An arginine sits on a helix of our target, followed closely by two glutamates and a leucine, so that positive, negative and oily side chains share one small patch. The target is a DUF4180 domain-containing protein from Anaerolineae, possibly just one domain of it, and the binder is a nanobody of 113 residues. Every structure and binding effect here comes from computation, and nothing has been measured.

The target sequence: MSFKVQEAYNNQYIECDATDFIIRNERDILDLVSASSEYGIPNILIYEANFSPEFFDLKTTLAGALFQKFANYHLRGAAVISLGNITSQRFKELILESNKGNLFRFFEDKTAAEKWLAQG

The starting nanobody: EVQLVESGGGVVQPGGSLRLSCVASRIIVSERIMAWYRQTPGNQRDWLATIFSKGKIDYADSVKGRFTVSRDNAKNTVYLQMNSLRPEDTALYYCRDQLSGYWGQGTLVTVSS

Structure prediction before any mutation:
Amino acid sequence: MSFKVQEAYNNQYIECDATDFIIRNERDILDLVSASSEYGIPNILIYEANFSPEFFDLKTTLAGALFQKFANYHLRGAAVISLGNITSQRFKELILESNKGNLFRFFEDKTAAEKWLAQG
Amino acid sequence: EVQLVESGGGVVQPGGSLRLSCVASRIIVSERIMAWYRQTPGNQRDWLATIFSKGKIDYADSVKGRFTVSRDNAKNTVYLQMNSLRPEDTALYYCRDQLSGYWGQGTLVTVSS
Repeated sequence: MSFKVQEAYNNQYIECDATDFIIRNERDILDLVSASSEYGIPNILIYEANFSPEFFDLKTTLAGALFQKFANYHLRGAAVISLGNITSQRFKELILESNKGNLFRFFEDKTAAEKWLAQG
Repeated sequence: EVQLVESGGGVVQPGGSLRLSCVASRIIVSERIMAWYRQTPGNQRDWLATIFSKGKIDYADSVKGRFTVSRDNAKNTVYLQMNSLRPEDTALYYCRDQLSGYWGQGTLVTVSS
């Protein structure tokens, strides 16, 4: 099962399965949009293991494609990742700027991600 | 929504120069991570350069030394200065806001004699 409905902090969100779902391209991103539509839930939690390595390379188009679809379909996303695993300084700069907005944020702690999703 | 409008494309001879502009609305370019890409028919968009919110600029090896990115925050505009143009630089040029993923419509550059 690629997606589960979870509840935390009086808020429902879609949790991506860390073993069954990989975001490699735009088609995989559309699976997230479809899950949101199916359950009527705009909040999505994504784990580091759900991302292909290309996501963390700003020269590809993959991270931008994810953000564009989330903005277009009025979704909010939280990623749970280890900053120590991110080798690109440029991607770390993107993380800092993305975390100032309300569209998509990156966290090291799942509880923090769940709390942020509940604020929207 | 984010709106990006590229302009400044045209036809130039090899060795010539062009300056492309990307005017943004509904974002402030100095707070974003802005990038330039180009695309030839039948191919994926190739990354050229990125300017980060703090002003650091990265270039693709293929254009380093020939292309320069700058921005004018008062005009909410990012520029791509292209010098020493070659026929292989012929492409549709796009700017992108990396934080929203939105693209402009593109501006065509043709380098031919």

Residues are numbered sequentially along each chain, without any antibody scheme. At the outset, the nanobody's CDR2 loop faces the target's Arg90, Glu93 and Glu97. CDR1 touches the target's Leu94, CDR3 reaches across to its Gln68, and the framework meets its Lys59 and Thr61. We compare each candidate with the best design so far, and carry changes forward only when the prediction improves.

## Candidate 1: Lys56

We put aspartate in place of Lys56 in the binder's CDR2, and predicted binding is much stronger. The lysine lay against the target's Arg90, positive beside positive. Aspartate forms a salt bridge there instead, and turning repulsion into attraction probably outweighs having the target's negative Glu93 nearby. The binder's Tyr37 also gains a hydrogen bond to the backbone of target Lys59. We keep Asp56.

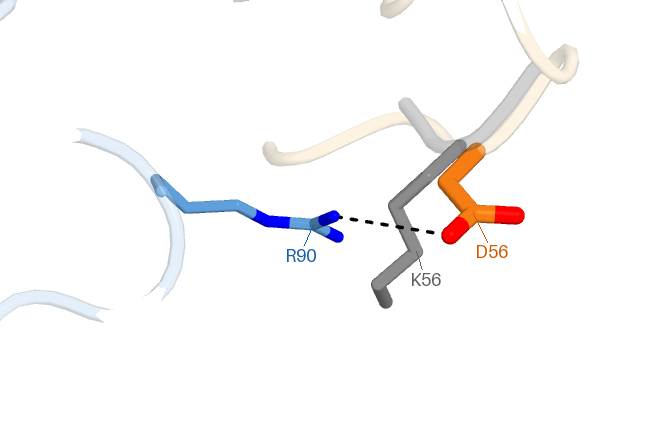
Aspartate in place of Lys56, with the old side chain in gray, the new one in orange and the target's Arg90 in blue. Here and below, any dashes link polar atoms that lie close in one sampled model; the text goes by what most predictions agree on, which may be fewer bonds.

## Candidate 2: Leu99

With asparagine in place of Leu99 in CDR3, predicted affinity falls. Leucine rested against the target's Glu97 and Ser98, whereas asparagine only grazes its Phe67, Leu94 and Glu97. A polar amide seems a poor filler for this partly oily spot, so leucine stays.

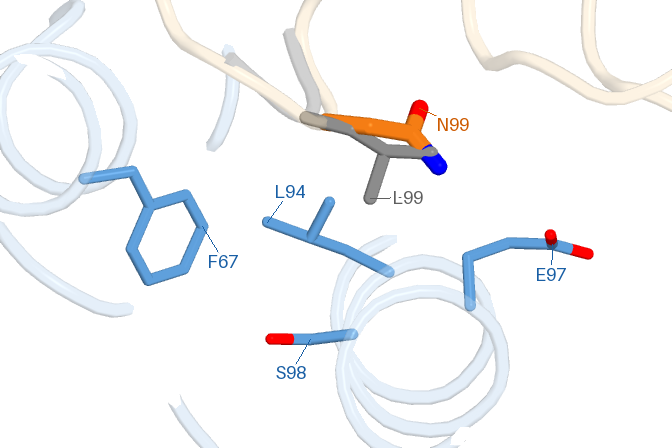
Asparagine in place of Leu99, near target Phe67, Leu94, Glu97 and Ser98.

## Candidate 3: Tyr102

Leucine in place of Tyr102 in CDR3 leaves predicted binding about the same. Both side chains lean on the target's Gln68, but tyrosine's hydrogen bond to target Asn72 goes, as does a backbone hydrogen bond between binder Ser100 and Gln68. Meanwhile the binder's Ile33 and Leu99 pick up contacts with target Glu93 and Phe67, respectively. Either the gains offset the losses or those bonds matter little. We retain tyrosine.

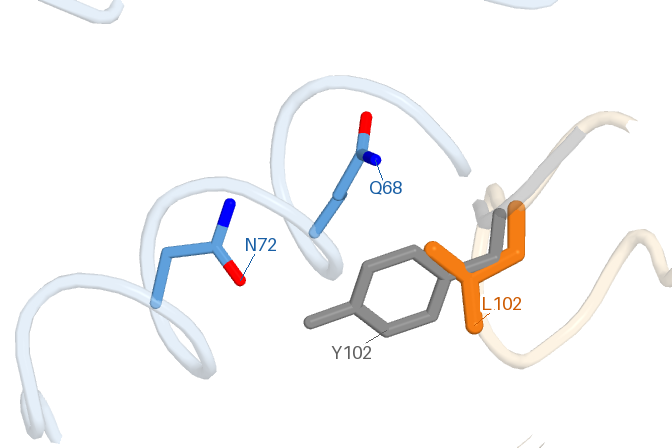
Leucine in place of Tyr102, beside target Gln68 and Asn72.

## Candidate 4: Ser100

Methionine in place of Ser100, also in CDR3, makes predicted binding weaker. The backbone hydrogen bond to the target's Gln68 gives way to a side-chain contact with its Leu103, and binder Leu99 reaches target Phe67. We have just seen that same bond vanish without a net cost, so the contacts don't fully explain this result. Serine remains.

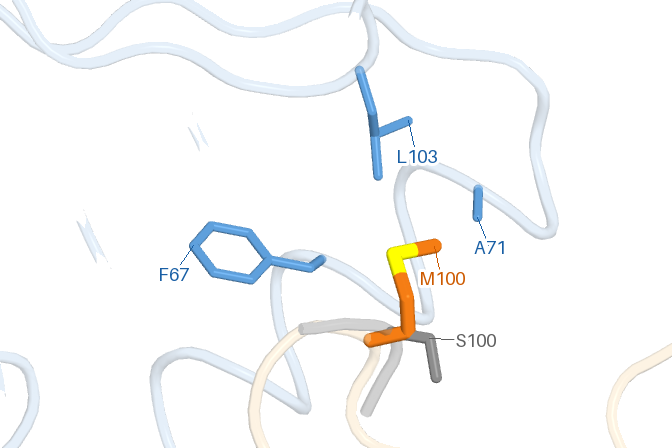
Methionine in place of Ser100, with target Phe67, Ala71 and Leu103.

## Candidate 5: Asp56

Now take tryptophan in place of Asp56 in CDR2: predicted affinity falls. The large ring lies against the target's Arg90 and Glu93, but gives up this position's salt bridge. The binder's Lys54 finds a salt bridge to Glu93, while its Tyr37 loses the hydrogen bond to target Lys59. Beside the arginine, opposite charge appears to be worth more than bulk, and we stay with aspartate.

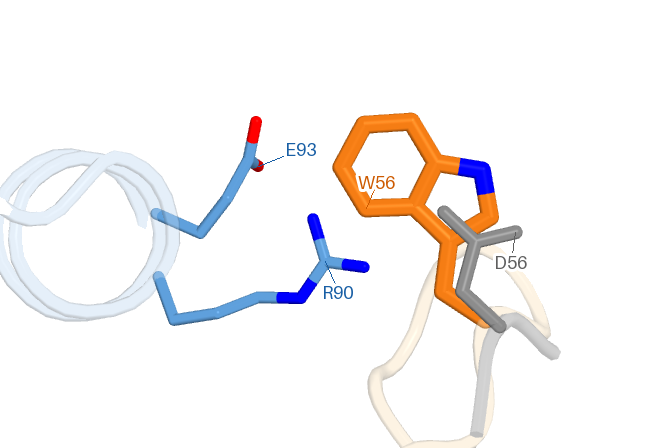
Tryptophan in place of Asp56, against target Arg90 and Glu93.

## Candidate 6: Ile33 and Asp56

This candidate has lysine in place of Ile33 in CDR1 and glutamine in place of Asp56 in CDR2. Predicted binding is far weaker, and no reliable docking arrangement emerges. Isoleucine gave the target's Leu94 a hydrophobic partner, and aspartate paired with its Arg90. Either loss could be responsible, and neither change is kept.

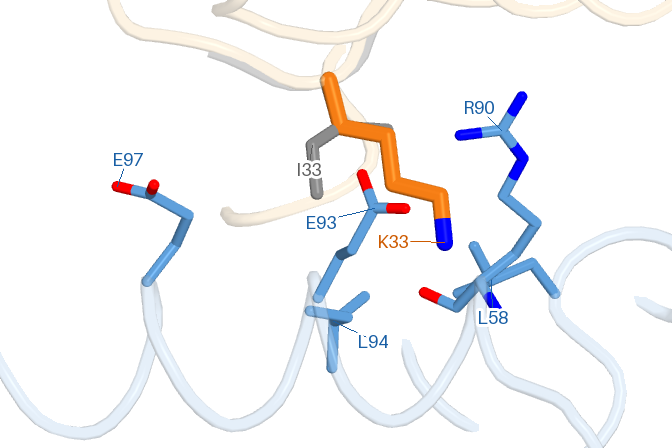
Lysine in place of Ile33, laid onto the earlier design's pose, near target Arg90, Glu93 and Leu94.

## Candidate 7: Ile33 and Gly101

With histidine in place of Ile33 in CDR1 and threonine in place of Gly101 in CDR3, predicted affinity falls steeply. The nanobody can't be placed with confidence. Histidine puts a polar ring where isoleucine met the target's Leu94, and threonine adds a branched side chain where glycine just brushed its Gly64 and Gln68. We cannot separate the two effects, and we drop both changes.

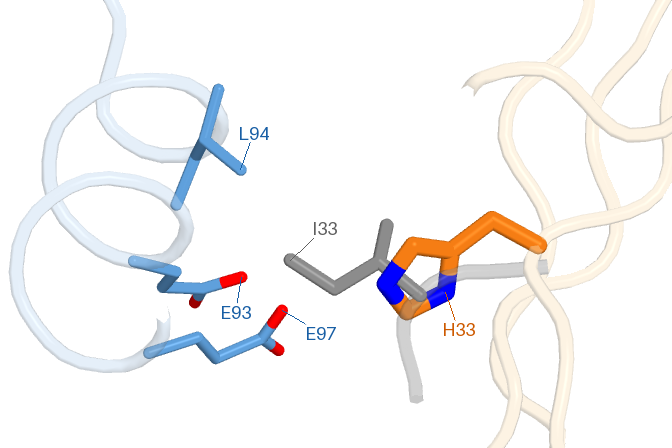
Histidine in place of Ile33, with target Glu93, Leu94 and Glu97.

## Candidate 8: Ser53 and Tyr102

Here we have arginine in place of Ser53 in CDR2 and lysine in place of Tyr102 in CDR3, and predicted binding is stronger. In the best design so far, serine hardly reached the target's Glu97. The longer arginine lies along it and forms a salt bridge, despite the like charge of target Lys100 nearby.

Lysine, for its part, only skims the target's Gln68, and the hydrogen bonds to target Asn72 and Gln68 disappear. The binder's Ile33 gains contact with target Glu93. The salt bridge is a plausible source of the improvement, but neither change is tested alone. Both go forward.

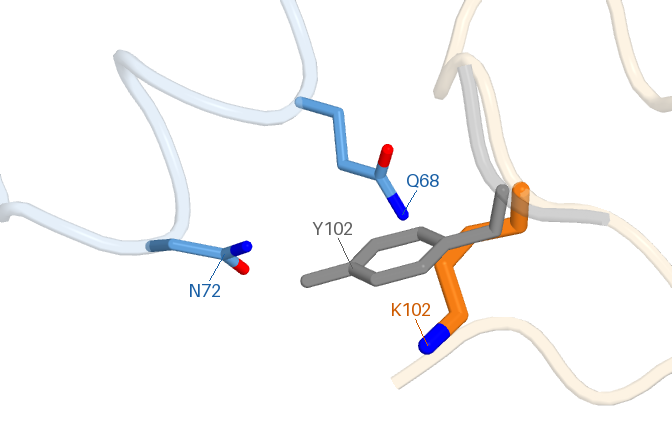
Lysine in place of Tyr102, beside target Gln68 and Asn72.

## Candidate 9: Phe52 and Gln98

Tryptophan in place of Phe52 in CDR2, together with arginine in place of Gln98 in CDR3, makes predicted binding much weaker. The modelled complex is too uncertain to read. Phenylalanine fitted against the target's Leu58, Arg90 and Glu93, while glutamine lightly touched its Leu58, Gly64, Phe67 and Leu94. A larger ring may crowd the first spot, or a charge may be unwelcome in the largely nonpolar second. We discard the pair.

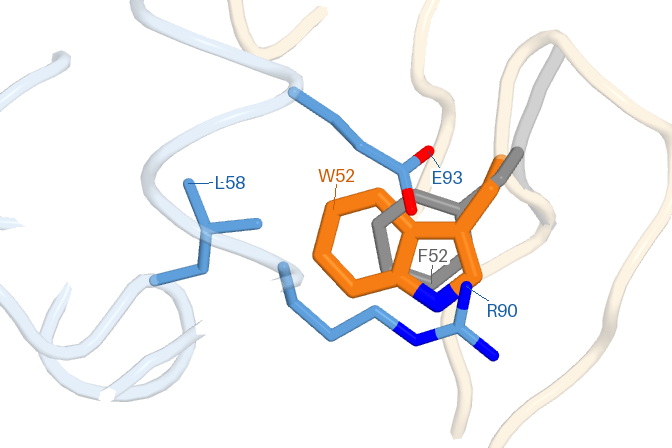
Tryptophan in place of Phe52, laid onto the earlier design's pose, with target Leu58, Arg90 and Glu93.

## Candidate 10: Asp58

When we put lysine in place of Asp58 in the binder's CDR2, predicted affinity falls sharply, and no dependable pose remains. This aspartate made a second salt bridge to the target's Arg90. Reversing its charge probably recreates the kind of repulsion we met at binder position 56. Aspartate stays.

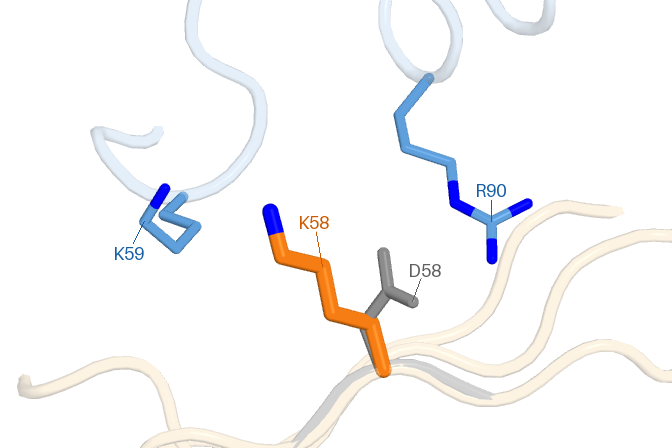
Lysine in place of Asp58, laid onto the earlier design's pose, near target Lys59 and Arg90.

## Candidate 11: Phe52 and Gln98

Next come tyrosine in place of Phe52 in CDR2 and phenylalanine in place of Gln98 in CDR3. Predicted binding is far weaker, with no trustworthy placement. Tyrosine adds a hydroxyl to the ring beside the target's Arg90, and phenylalanine brings a rigid ring to glutamine's spot near target Leu58 and Leu94. Either might fit badly, and this candidate alone can't tell us which. We keep neither.

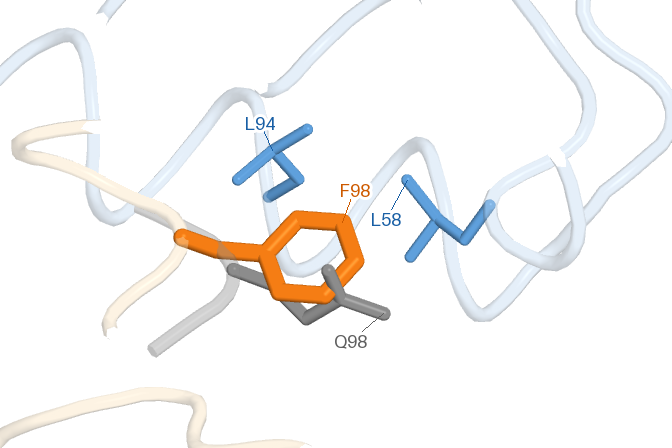
Phenylalanine in place of Gln98, with target Leu58 and Leu94.

## Candidate 12: Phe52

Serine in place of Phe52 in CDR2 brings a large fall in predicted affinity. The nanobody is modelled in a different pose, where serine hydrogen-bonds to the target's Asp20. The ring's contacts with target Leu58, Arg90 and Glu93 are gone, which suggests that its broad surface helps anchor the original arrangement. We hold on to phenylalanine.

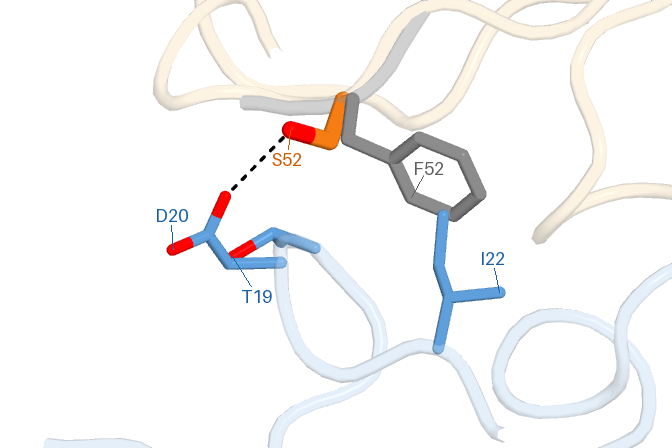
Serine in place of Phe52, with the old binder laid onto the new pose, near target Thr19, Asp20 and Ile22.

## Candidate 13: Ile33

With serine in place of Ile33 in CDR1, predicted binding is much weaker and the docking becomes uncertain. Isoleucine rested on the target's Glu93 and Leu94, and a small polar side chain probably leaves that leucine poorly covered. This single change points to a need for hydrophobic bulk, consistent with the earlier pairs containing lysine or histidine here. Isoleucine stays.

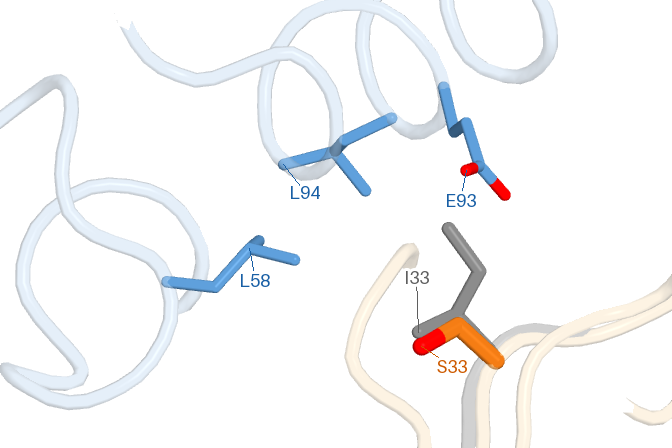
Serine in place of Ile33, laid onto the earlier design's pose, with target Leu58, Glu93 and Leu94.

## Candidate 14: Arg53 and Gly101

We combine glutamine in place of Arg53 in CDR2 with proline in place of Gly101 in CDR3, and predicted affinity falls a long way. No convincing complex appears. Neutral glutamine cannot keep the salt bridge to the target's Glu97, and proline restricts the loop's backbone beside target Gly64 and Gln68. Both could contribute, and both are dropped.

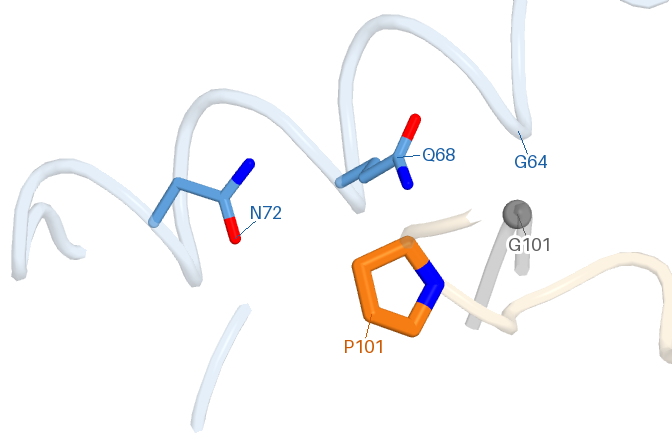
Proline in place of Gly101, laid onto the earlier design's pose, near target Gly64, Gln68 and Asn72.

## Candidate 15: Gly101

Lysine in place of Gly101 in CDR3, on its own, makes predicted binding far weaker and leaves the pose unresolved. Glycine's slight contacts with the target's Gly64 and Gln68 don't account for so large an effect. There may be no room for a side chain against that helix, or the loop may need glycine's backbone freedom. Either reading fits the threonine and proline candidates too. We keep glycine.

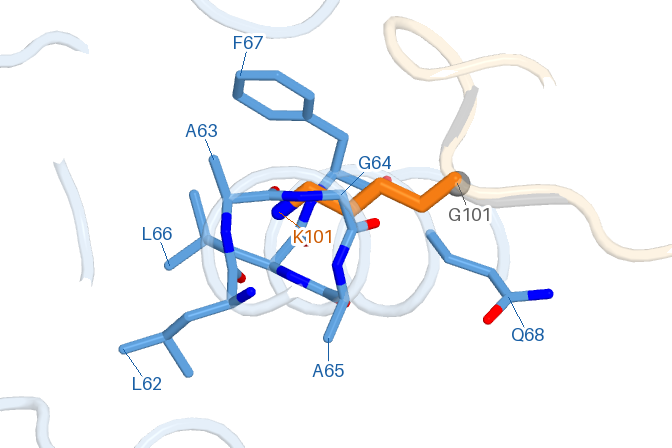
Lysine in place of Gly101, laid onto the earlier design's pose, beside target residues Leu62 through Gln68.

## Candidate 16: Leu99 and Gly101

Within CDR3, we put glutamine in place of Leu99 and tyrosine in place of Gly101. Predicted affinity falls heavily, and the binder has no credible position. Leucine was touching the target's Leu94, Glu97 and Ser98. A polar replacement recalls the asparagine candidate, but a bulky ring at the glycine position might be enough by itself. Neither change carries forward.

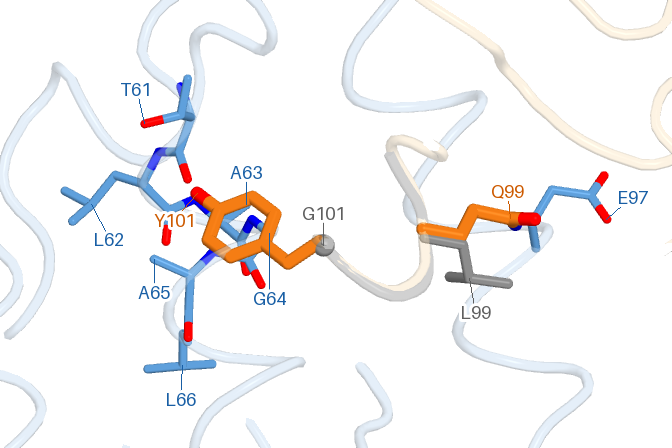
Glutamine in place of Leu99 and tyrosine in place of Gly101, laid onto the earlier design's pose, with target Thr61 through Leu66 and Glu97.

## Candidate 17: Leu99 and Gly101

Proline in place of Leu99 with arginine in place of Gly101 gives much weaker predicted binding, again without a reliable pose. Proline stiffens CDR3 and lacks leucine's reach toward the target's Leu94, while arginine brings a long, charged side chain close to target Gly64. We can't divide the effect between them, and we set both aside.

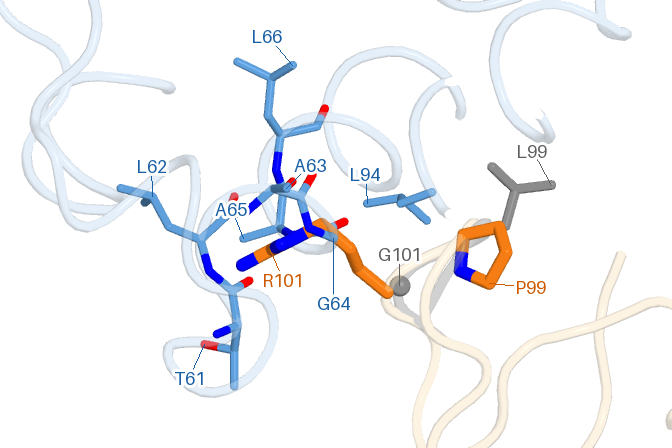
Proline in place of Leu99 and arginine in place of Gly101, laid onto the earlier design's pose, with target Thr61 through Leu66 and Leu94.

## Candidate 18: Arg96

With histidine in place of Arg96 in CDR3, predicted affinity rises. Arginine touched the target's Thr61 and Gly64 and hydrogen-bonded to the backbone of Thr61. Histidine keeps only the side-on contact with Thr61, while the binder's Gln98 settles against target Leu94. The contacts alone don't make the gain obvious, though a compact, mostly neutral ring may be easier to bury than a long, charged side chain. We keep His96.

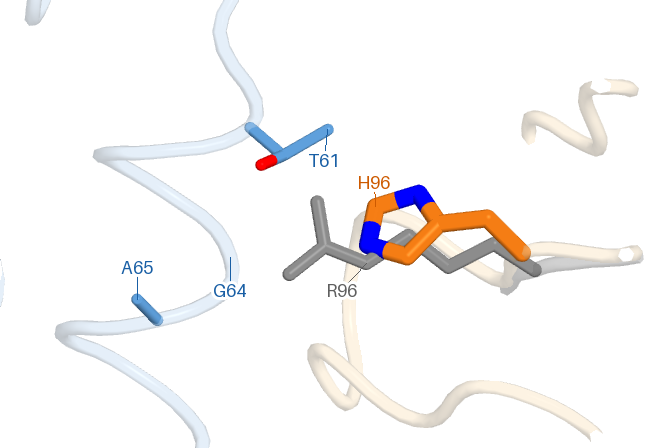
Histidine in place of Arg96, beside target Thr61, Gly64 and Ala65.

## Candidate 19: Phe52

Tyrosine in place of Phe52 in CDR2, this time alone, leaves predicted binding essentially unchanged. The ring still lies against the target's Arg90, although it loses contact with target Leu58. That suggests phenylalanine at binder position 98 was the difficulty in the earlier pair, with the caveat that His96 has arrived since. We retain Phe52.

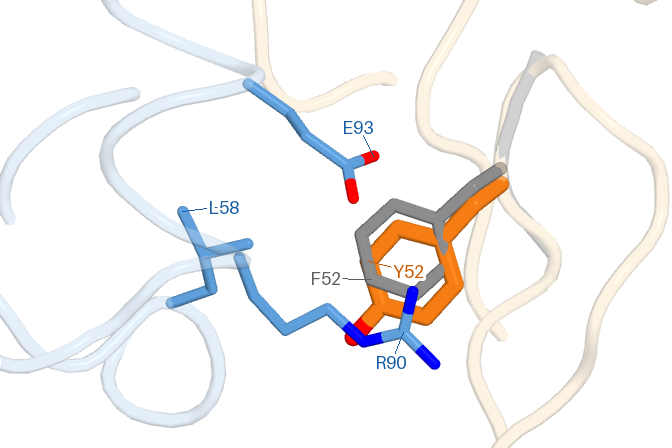
Tyrosine in place of Phe52, with target Leu58, Arg90 and Glu93.

## The design and its target

The best design overall is candidate 18, which carries Arg53, Asp56, His96 and Lys102. Its predicted binding is much stronger than that of the starting nanobody, and its interface is modelled with confidence.

Its sequence: EVQLVESGGGVVQPGGSLRLSCVASRIIVSERIMAWYRQTPGNQRDWLATIFRKGDIDYADSVKGRFTVSRDNAKNTVYLQMNSLRPEDTALYYCHDQLSGKWGQGTLVTVSS

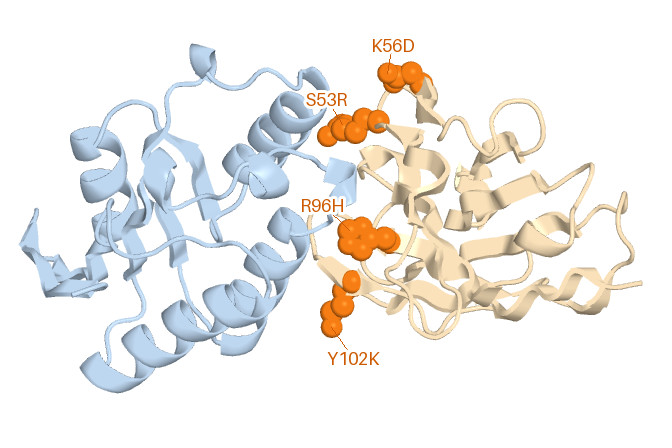
The whole final complex, with the target in pale blue, the binder in pale orange and the side chains that differ from the start as orange spheres.

So what does this target want? The predictions favor negative charge around its Arg90, supplied by the binder's Asp56 and Asp58, and disfavor lysine at either position. They also support binder Arg53 opposite target Glu97, though that evidence comes from paired changes.

Alongside those charges, they favor nonpolar cover for the target's Leu58, Phe67 and Leu94: isoleucine at binder position 33, phenylalanine or tyrosine at 52, and leucine at 99. Small or polar replacements there are best avoided. The framework's Tyr37, Trp47 and Trp103 meet target Lys59 and Thr61, but remain untested.

In the binder's CDR3, the predictions prefer histidine to arginine at 96 and serine to methionine at 100, while 102 appears tolerant. They favor leaving Gln98 alone, although its bulky replacements come only in pairs, and keeping Gly101, since every candidate with a side chain there has far weaker predicted binding.